Client: The site on L-dopachrome isomerase from Ditrysia is mostly helical, with greasy side chains lying among lysines, an arginine and other polar groups. How does a binder cover the nonpolar surface while accommodating the charges?

The target sequence is: MPLLRIFTNVPKNKIPKDFVDKVMPVMVAALGKPVEKMICVISGDTPVSFAGQSQEPAAVADLVSIGSLGPDENQRITRALSQFIQKEIGVPSNRSQEYGF

The starting minibinder, 71 residues long, is: MSVKDKVYDYLREALGDKGLKVVSAGPVSDDGEKIRFGVIAKESEDSEDEFFYMAIYDPKTDEFELESLDN

Predicted structure:
Amino acid sequence: MPLLRIFTNVPKNKIPKDFVDKVMPVMVAALGKPVEKMICVISGDTPVSFAGQSQEPAAVADLVSIGSLGPDENQRITRALSQFIQKEIGVPSNRSQEYGF
Amino acid sequence: MSVKDKVYDYLREALGDKGLKVVSAGPVSDDGEKIRFGVIAKESEDSEDEFFYMAIYDPKTDEFELESLDN
């Protein structure tokens, strides 16, 4: 079962309540195919040090059990997720990192 | 014409009216009443800024709606 986990130092009250609902269609769009039974979690108010800096907004995303992906799919997912995170919670794309591909 | 072909034709026109091009789209759900697609768009091939939509198809009316997924 695919799992997307996002950890951020952005305060919980600055994270839209519908973030986890909206991120699933974004992931499906990036893949170009359905994703069965994905679980999406976001944890705010979590200390994050990104390249030795912990005071500016940052996020890390871990994608588990999404299956085998090609280079184009990996690039689309990384770009889309970083852009969505930036638009929804204000983390600059150069302080957002995705793993698990 | 398949629903997949129909959604891309619709998206090219609807997003084109917004000055956007389709990057990719994928089927989210089909509940027997509506078919929903996640959509990624951008202004140009070199643009890094992306826009996120849900396209909603009603097979009874052969009509589409477009909703923004971001702010």
């Amino acid at each position: 079962m695919p799992l997307l986990r996002i950890f951020t130092n952005v305060p919980k009250n600055k994270i839209p309540k519908d973030f986890v609902d909206k991120v699933m269609p974004v992931m499906v769009a990036a893949l170009g195919k359905p994703v069965e039974k994905m679980i999406c979690v976001i944890s705010g108010d979590t200390p994050v040090s990104f390249a030795g800096q912990s005071q500016e907004p940052a996020a890390v995303a871990d994608l588990v059990s999404i299956g085998s992906l090609g280079p184009d799919e990996n690039q689309r997912i990384t770009r889309a997720l970083s852009q969505f995170i930036q638009k929804e919670i204000g983390v600059p794309s150069n302080r957002s990192q995705e793993y698990g591909f | 014409m398949s629903v997949k072909d129909k959604v891309y034709d619709y998206l090219r026109e609807a997003l084109g009216d917004k000055g956007l091009k389709v990057v990719s789209a994928g089927p989210v759900s089909d509940d027997g009443e509506k078919i929903r697609f996640g959509v990624i768009a951008k202004e140009s091939e070199d643009s890094e800024d992306e826009f996120f939509y849900m396209a909603i198809y009603d097979p009874k009316t052969d009509e589409f709606e477009l909703e923004s997924l971001d702010n």

Consultant: It starts by laying its strands and loops against those helices. All structures and outcomes here are computed rather than measured, so real binding may differ.

Client: Gain, loss or no change from F52L with L69K?

Consultant: A large predicted loss. Binder Phe52, on strand 3, originally rests against target Val26, Ala80, Gln83 and Phe84, while binder Leu69, on strand 4, meets target Lys22 and Pro25. The variant has no reliable pose, and this pairing cannot apportion the blame.

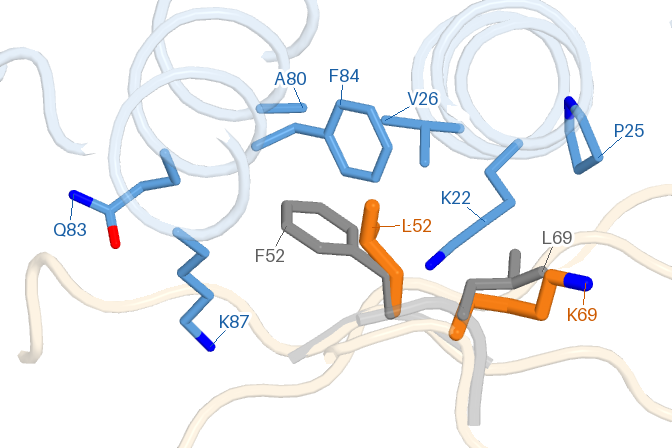
F52L and L69K laid onto the earlier pose, with old side chains gray, new ones orange and target residues, including Pro25, Val26 and Phe84, blue. These views use one predicted model apiece and draw its polar contacts as dashes; the description keeps to bonds found in a majority of the models.

Client: Does E50G strengthen the binder's hold?

Consultant: No, predicted binding gets weaker. The binder loop keeps its backbone hydrogen bonds to target Gln83 and Lys87, but loses side-chain packing against target Arg79 and Gln83. New contacts elsewhere apparently don't compensate.

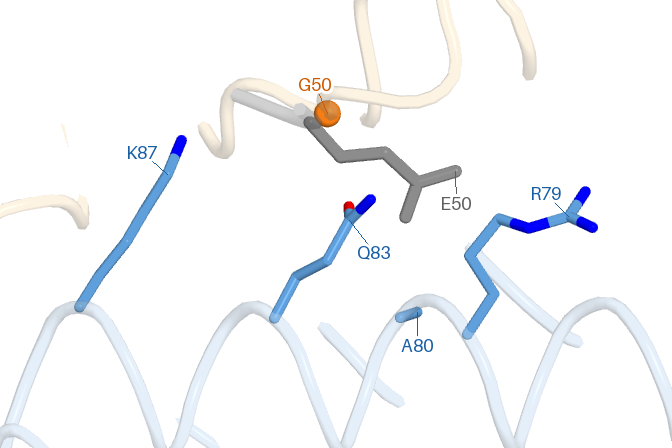
E50G beside target Arg79, Gln83 and Lys87.

Client: Does binding rise after G26R?

Consultant: No, it is predicted to fall sharply. Binder Gly26, on strand 1, grazes target Val28, Ala29, Gly32 and Lys33. With arginine the binder cannot be placed confidently, perhaps because the gap is too shallow.

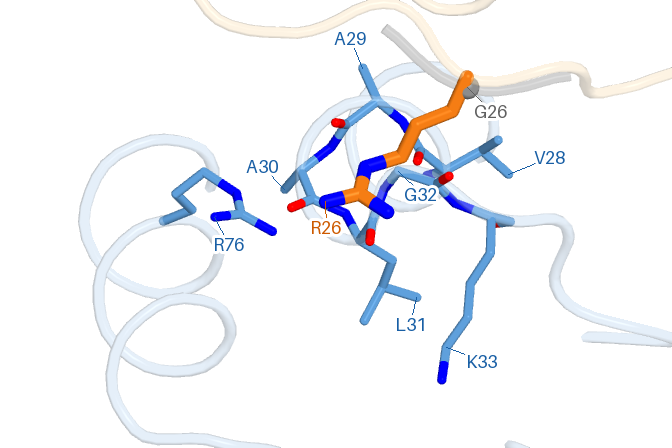
G26R laid onto the earlier pose, near target Val28, Gly32 and Lys33.

Client: Gain, loss or no change from F52L alone?

Consultant: A large computed loss. No dependable pose remains, even with binder Leu69 intact. Leucine is hydrophobic, but probably cannot reproduce the flat ring's fit against target Val26 and Phe84.

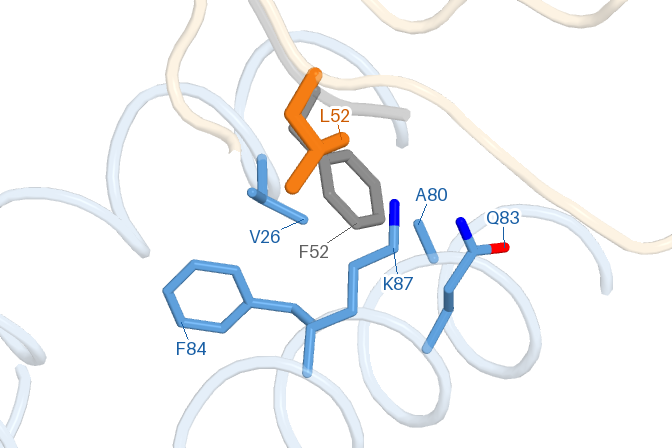
F52L among target Val26, Ala80 and Phe84.

Client: Does G38P tighten the hold?

Consultant: No, modelled binding is far weaker. Binder Gly38, on strand 2, lightly brushes target Pro25 and Ala29, and the variant's placement is uncertain. Proline adds bulk and removes a backbone hydrogen-bond donor, so it may distort the sheet.

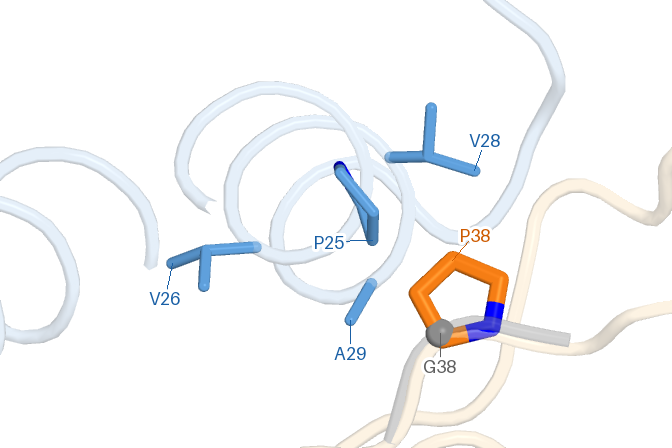
G38P laid onto the earlier pose, near target Pro25 and Ala29.

Client: Tell me whether binding rises after G26A.

Consultant: Yes, it is predicted to rise. Where glycine hardly reaches, binder Ala26 nestles against target Val28, Gly32 and Lys33, although binder Met54 loses its contact with target Pro25. A methyl group seems to fill a space too small for arginine. This variant becomes the running best.

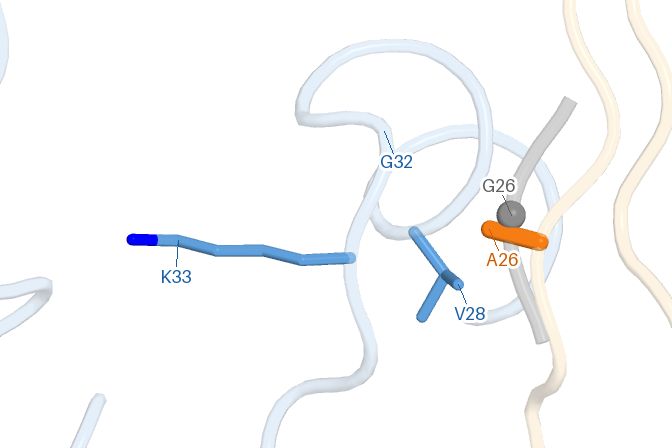
G26A beside target Val28, Gly32 and Lys33.

Client: On that background, gain, loss or no change from L69W?

Consultant: A large predicted loss. Binder Leu69 lies against target Lys22 and Pro25. Tryptophan keeps the proline contact and trades the lysine packing for a hydrogen bond to that residue's backbone. These contacts don't explain so large a drop.

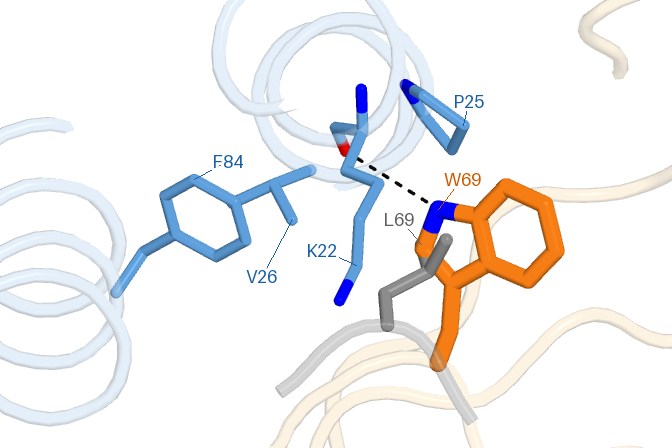
L69W beside target Lys22 and Pro25.

Client: Do L20I and L69D strengthen binding?

Consultant: No, it is expected to weaken greatly, and the pose is unreliable. Binder Leu20, in a loop, has no steady target contact. Aspartate at binder position 69 would put charge against nonpolar target Pro25, a plausible cause, though neither mutation is isolated.

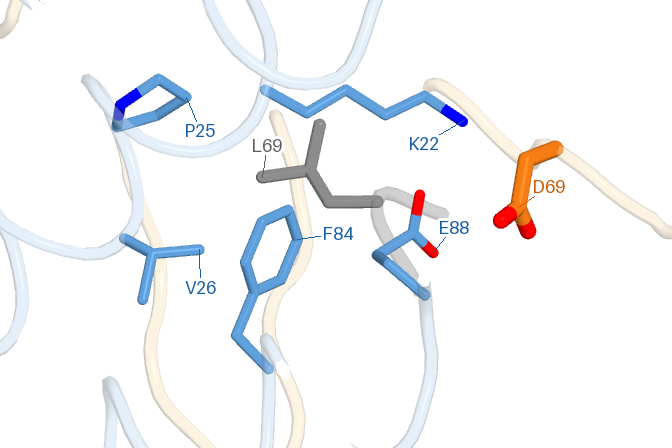
L69D laid onto the earlier pose, near target Lys22, Pro25 and Glu88.

Client: Does binding rise after S24L with F51Q?

Consultant: No, computed binding falls steeply. Binder Ser24, on strand 1, hydrogen-bonds to the backbone of target Ala29, whereas leucine lacks the hydroxyl and only skims the surface. Binder position 51, on strand 3, scarcely reaches target Lys87 either way. The lost bond may matter, but either mutation could contribute.

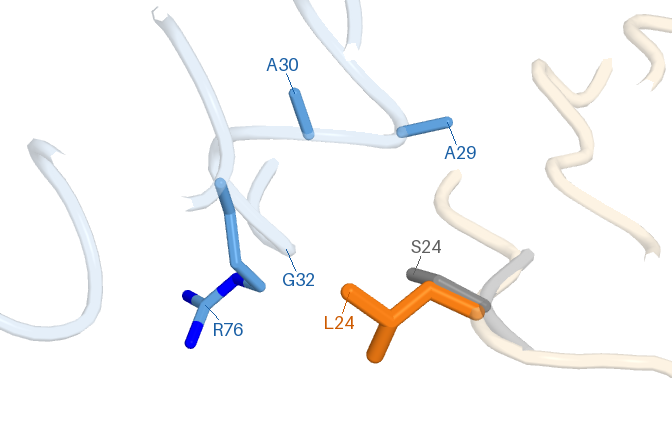
S24L beside target Ala29 and Ala30.

Client: Gain, loss or no change from L69K alone?

Consultant: A large modelled loss. Leucine's packing against target Lys22 and Pro25 gives way to an uncertain pose. The added positive charge may be unwelcome beside a lysine and a nonpolar ring.

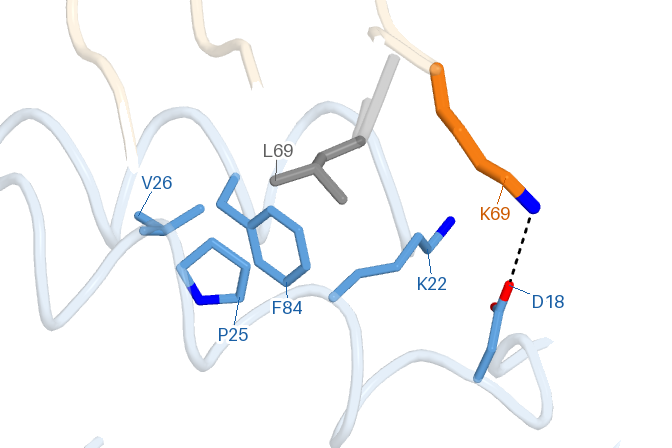
L69K near target Asp18, Lys22 and Pro25.

Client: Does F52K improve the grip?

Consultant: No, predicted binding is much weaker, with no trustworthy placement. Lysine replaces the binder's ring with a flexible, charged chain, probably costly to bury against target Val26, Ala80 and Phe84.

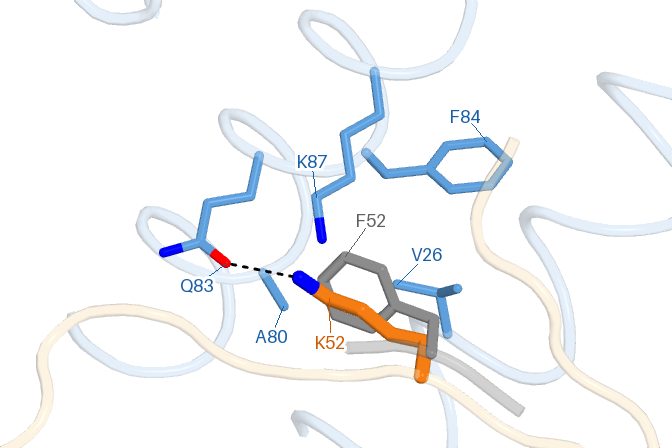
F52K among target Val26, Ala80 and Phe84.

Client: Tell me whether binding rises after E48D with D70A.

Consultant: Yes, computed binding rises. In the binder loop, Asp48 keeps the backbone hydrogen bond to target Gln83 and adds a salt bridge to target Arg79. On strand 4, binder Ala70 gives up aspartate's salt bridge with target Lys87 but packs more broadly, against target Phe84, Lys87 and Glu88. Binder Phe52 also reaches that lysine, and binder Leu69 gains a backbone hydrogen bond to target Lys22. Neither mutation can claim the credit alone, and both join G26A in the running best.

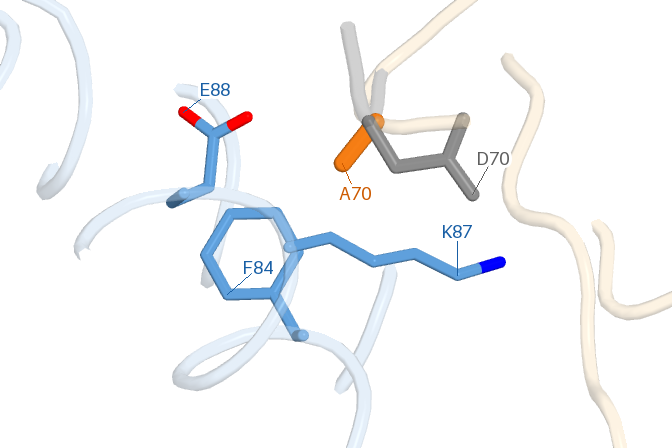
D70A beside target Phe84, Lys87 and Glu88.

Client: Gain, loss or no change from F52Y?

Consultant: A large predicted loss, with the pose in doubt. Tyrosine adds only a hydroxyl, which suggests that the pocket around target Val26, Ala80 and Phe84 lacks either room or a partner for it.

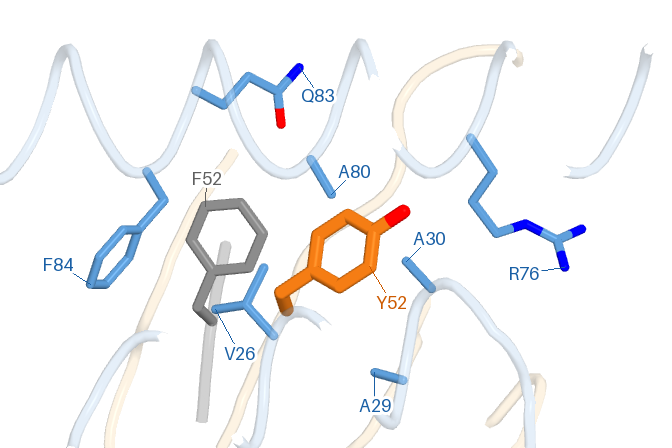
F52Y among target Val26, Ala30, Ala80 and Phe84.

Client: Does F52N strengthen the hold?

Consultant: No, it is modelled as far weaker. Of the ring's partners, the small, polar asparagine retains only target Val26. Binder Ala70 also loses target Phe84 and Glu88, so the ring may support neighbouring packing.

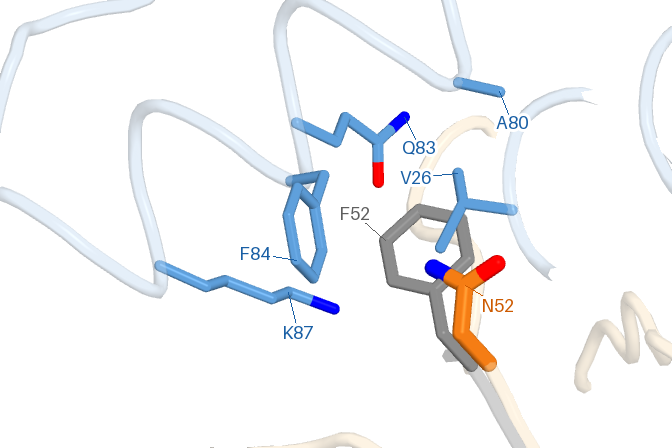
F52N near target Val26, Gln83 and Phe84.

Client: Does binding rise after F52S with A70L?

Consultant: No, it is expected to fall heavily, and no convincing pose emerges. Serine removes the binder's ring, while leucine may crowd target Phe84, Lys87 and Glu88 where alanine fits. Losing the ring could suffice, so leucine's own effect is unknown.

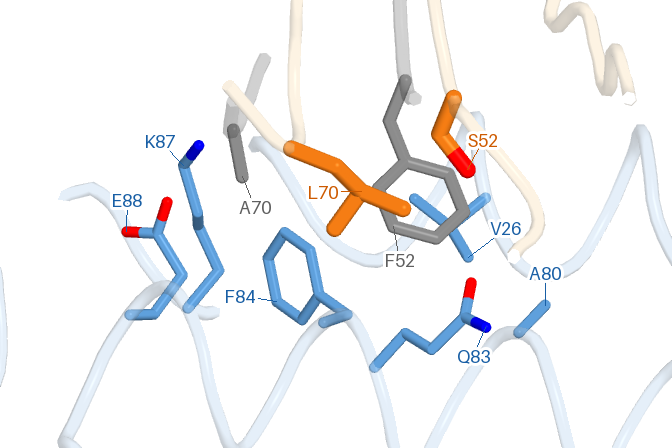
F52S and A70L near target Val26, Phe84 and Glu88.

Client: Gain, loss or no change from A26E?

Consultant: A large computed loss, leaving the placement uncertain. Glutamate brings length and charge where the binder's methyl meets target Val28, Gly32 and Lys33. Since arginine also fares badly, size or charge burial seems more important than the sign of the charge.

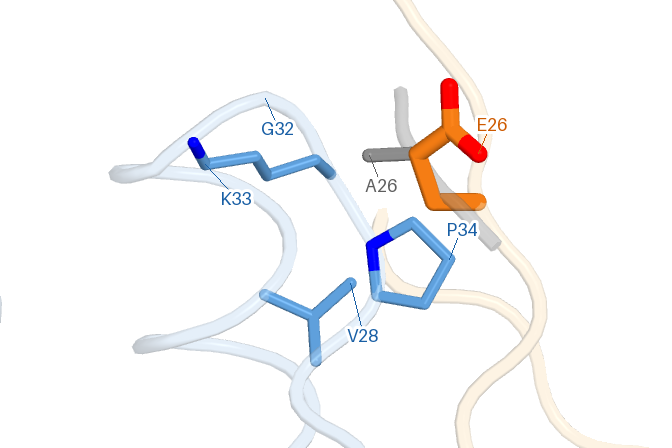
A26E beside target Val28, Gly32 and Lys33.

Client: Does D49E strengthen binding?

Consultant: Yes, it is predicted to. Binder Asp49, in the loop, merely brushes target Gln83, whereas glutamate lies along target Lys87 and forms a salt bridge with it. The extra methylene probably supplies the reach. The running best takes on this mutation.

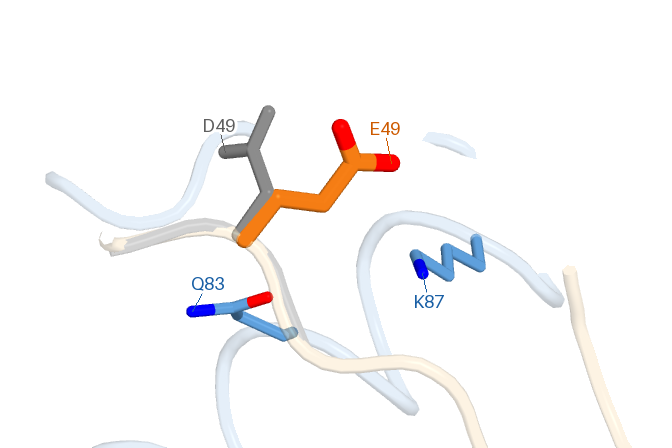
D49E beside target Gln83 and Lys87.

Client: Does binding rise after Y8L?

Consultant: No, modelled binding stays about flat. Binder position 8, on helix 1, makes no steady target contact with either side chain. The mutation is not kept.

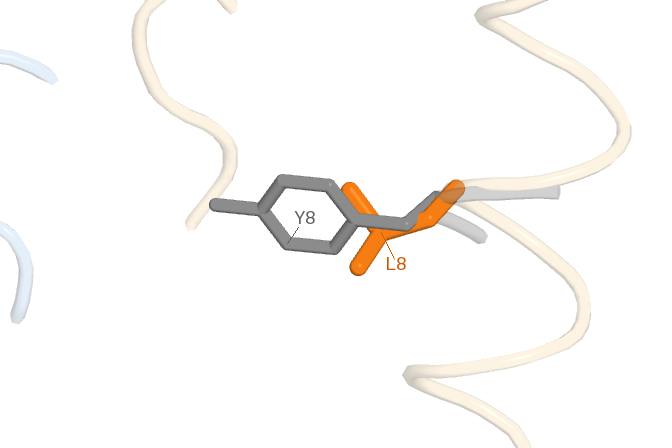
Y8L, with no target residue close enough to draw.

Client: Gain, loss or no change from D17K with E50L?

Consultant: Essentially no predicted change. Binder position 17, on helix 1, has no lasting target contact either way. Binder Leu50 preserves the backbone hydrogen bonds and the packing against target Arg79 and Gln83, and adds target Ala80. Considering glycine's loss here, packing may matter more than charge, though the paired mutation clouds that inference. Neither is kept.

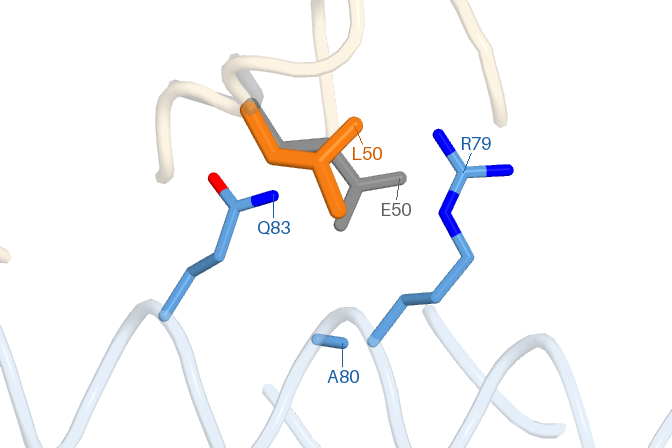
E50L beside target Arg79, Ala80 and Gln83.

Client: Which design is best overall?

Consultant: The one carrying G26A, E48D, D49E and D70A, which has a confidently modelled interface and is predicted to bind far better than the start.

Its sequence is: MSVKDKVYDYLREALGDKGLKVVSAAPVSDDGEKIRFGVIAKESEDSDEEFFYMAIYDPKTDEFELESLAN

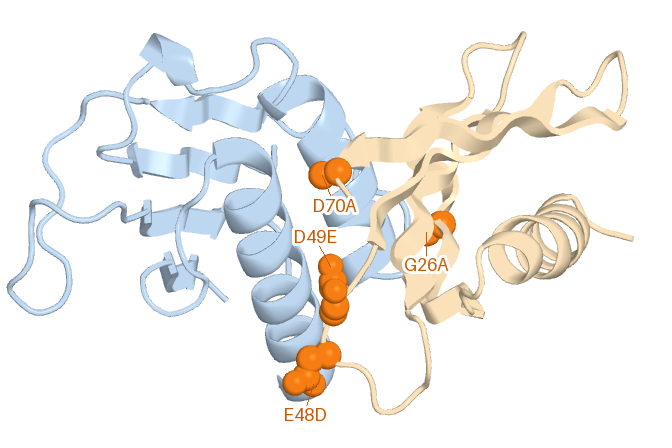
The whole final complex, with the target pale blue, the binder pale orange and side chains that differ from the start as orange spheres.

Client: What does this target want from a binder?

Consultant: The predictions favor closely fitted nonpolar contacts: phenylalanine at binder position 52 against target Val26, Ala80 and Phe84, leucine at binder position 69 against target Lys22 and Pro25, and alanine at binder position 26 against target Val28, Gly32 and Lys33.

Around these, they favor binder Glu49 reaching target Lys87, and a side chain at binder position 50 that packs while its backbone forms hydrogen bonds. Binder Asp48 and Ala70 are supported only as a pair, and the salt bridge to target Arg79 is absent from the final model. Binder Ser24's bond to the target backbone looks worth keeping, on less direct evidence.

In the binder, the predictions argue against replacing Phe52, even with tyrosine or leucine, and against charge or a bulky ring at 69, long charged side chains at 26, proline at 38 and glycine at 50.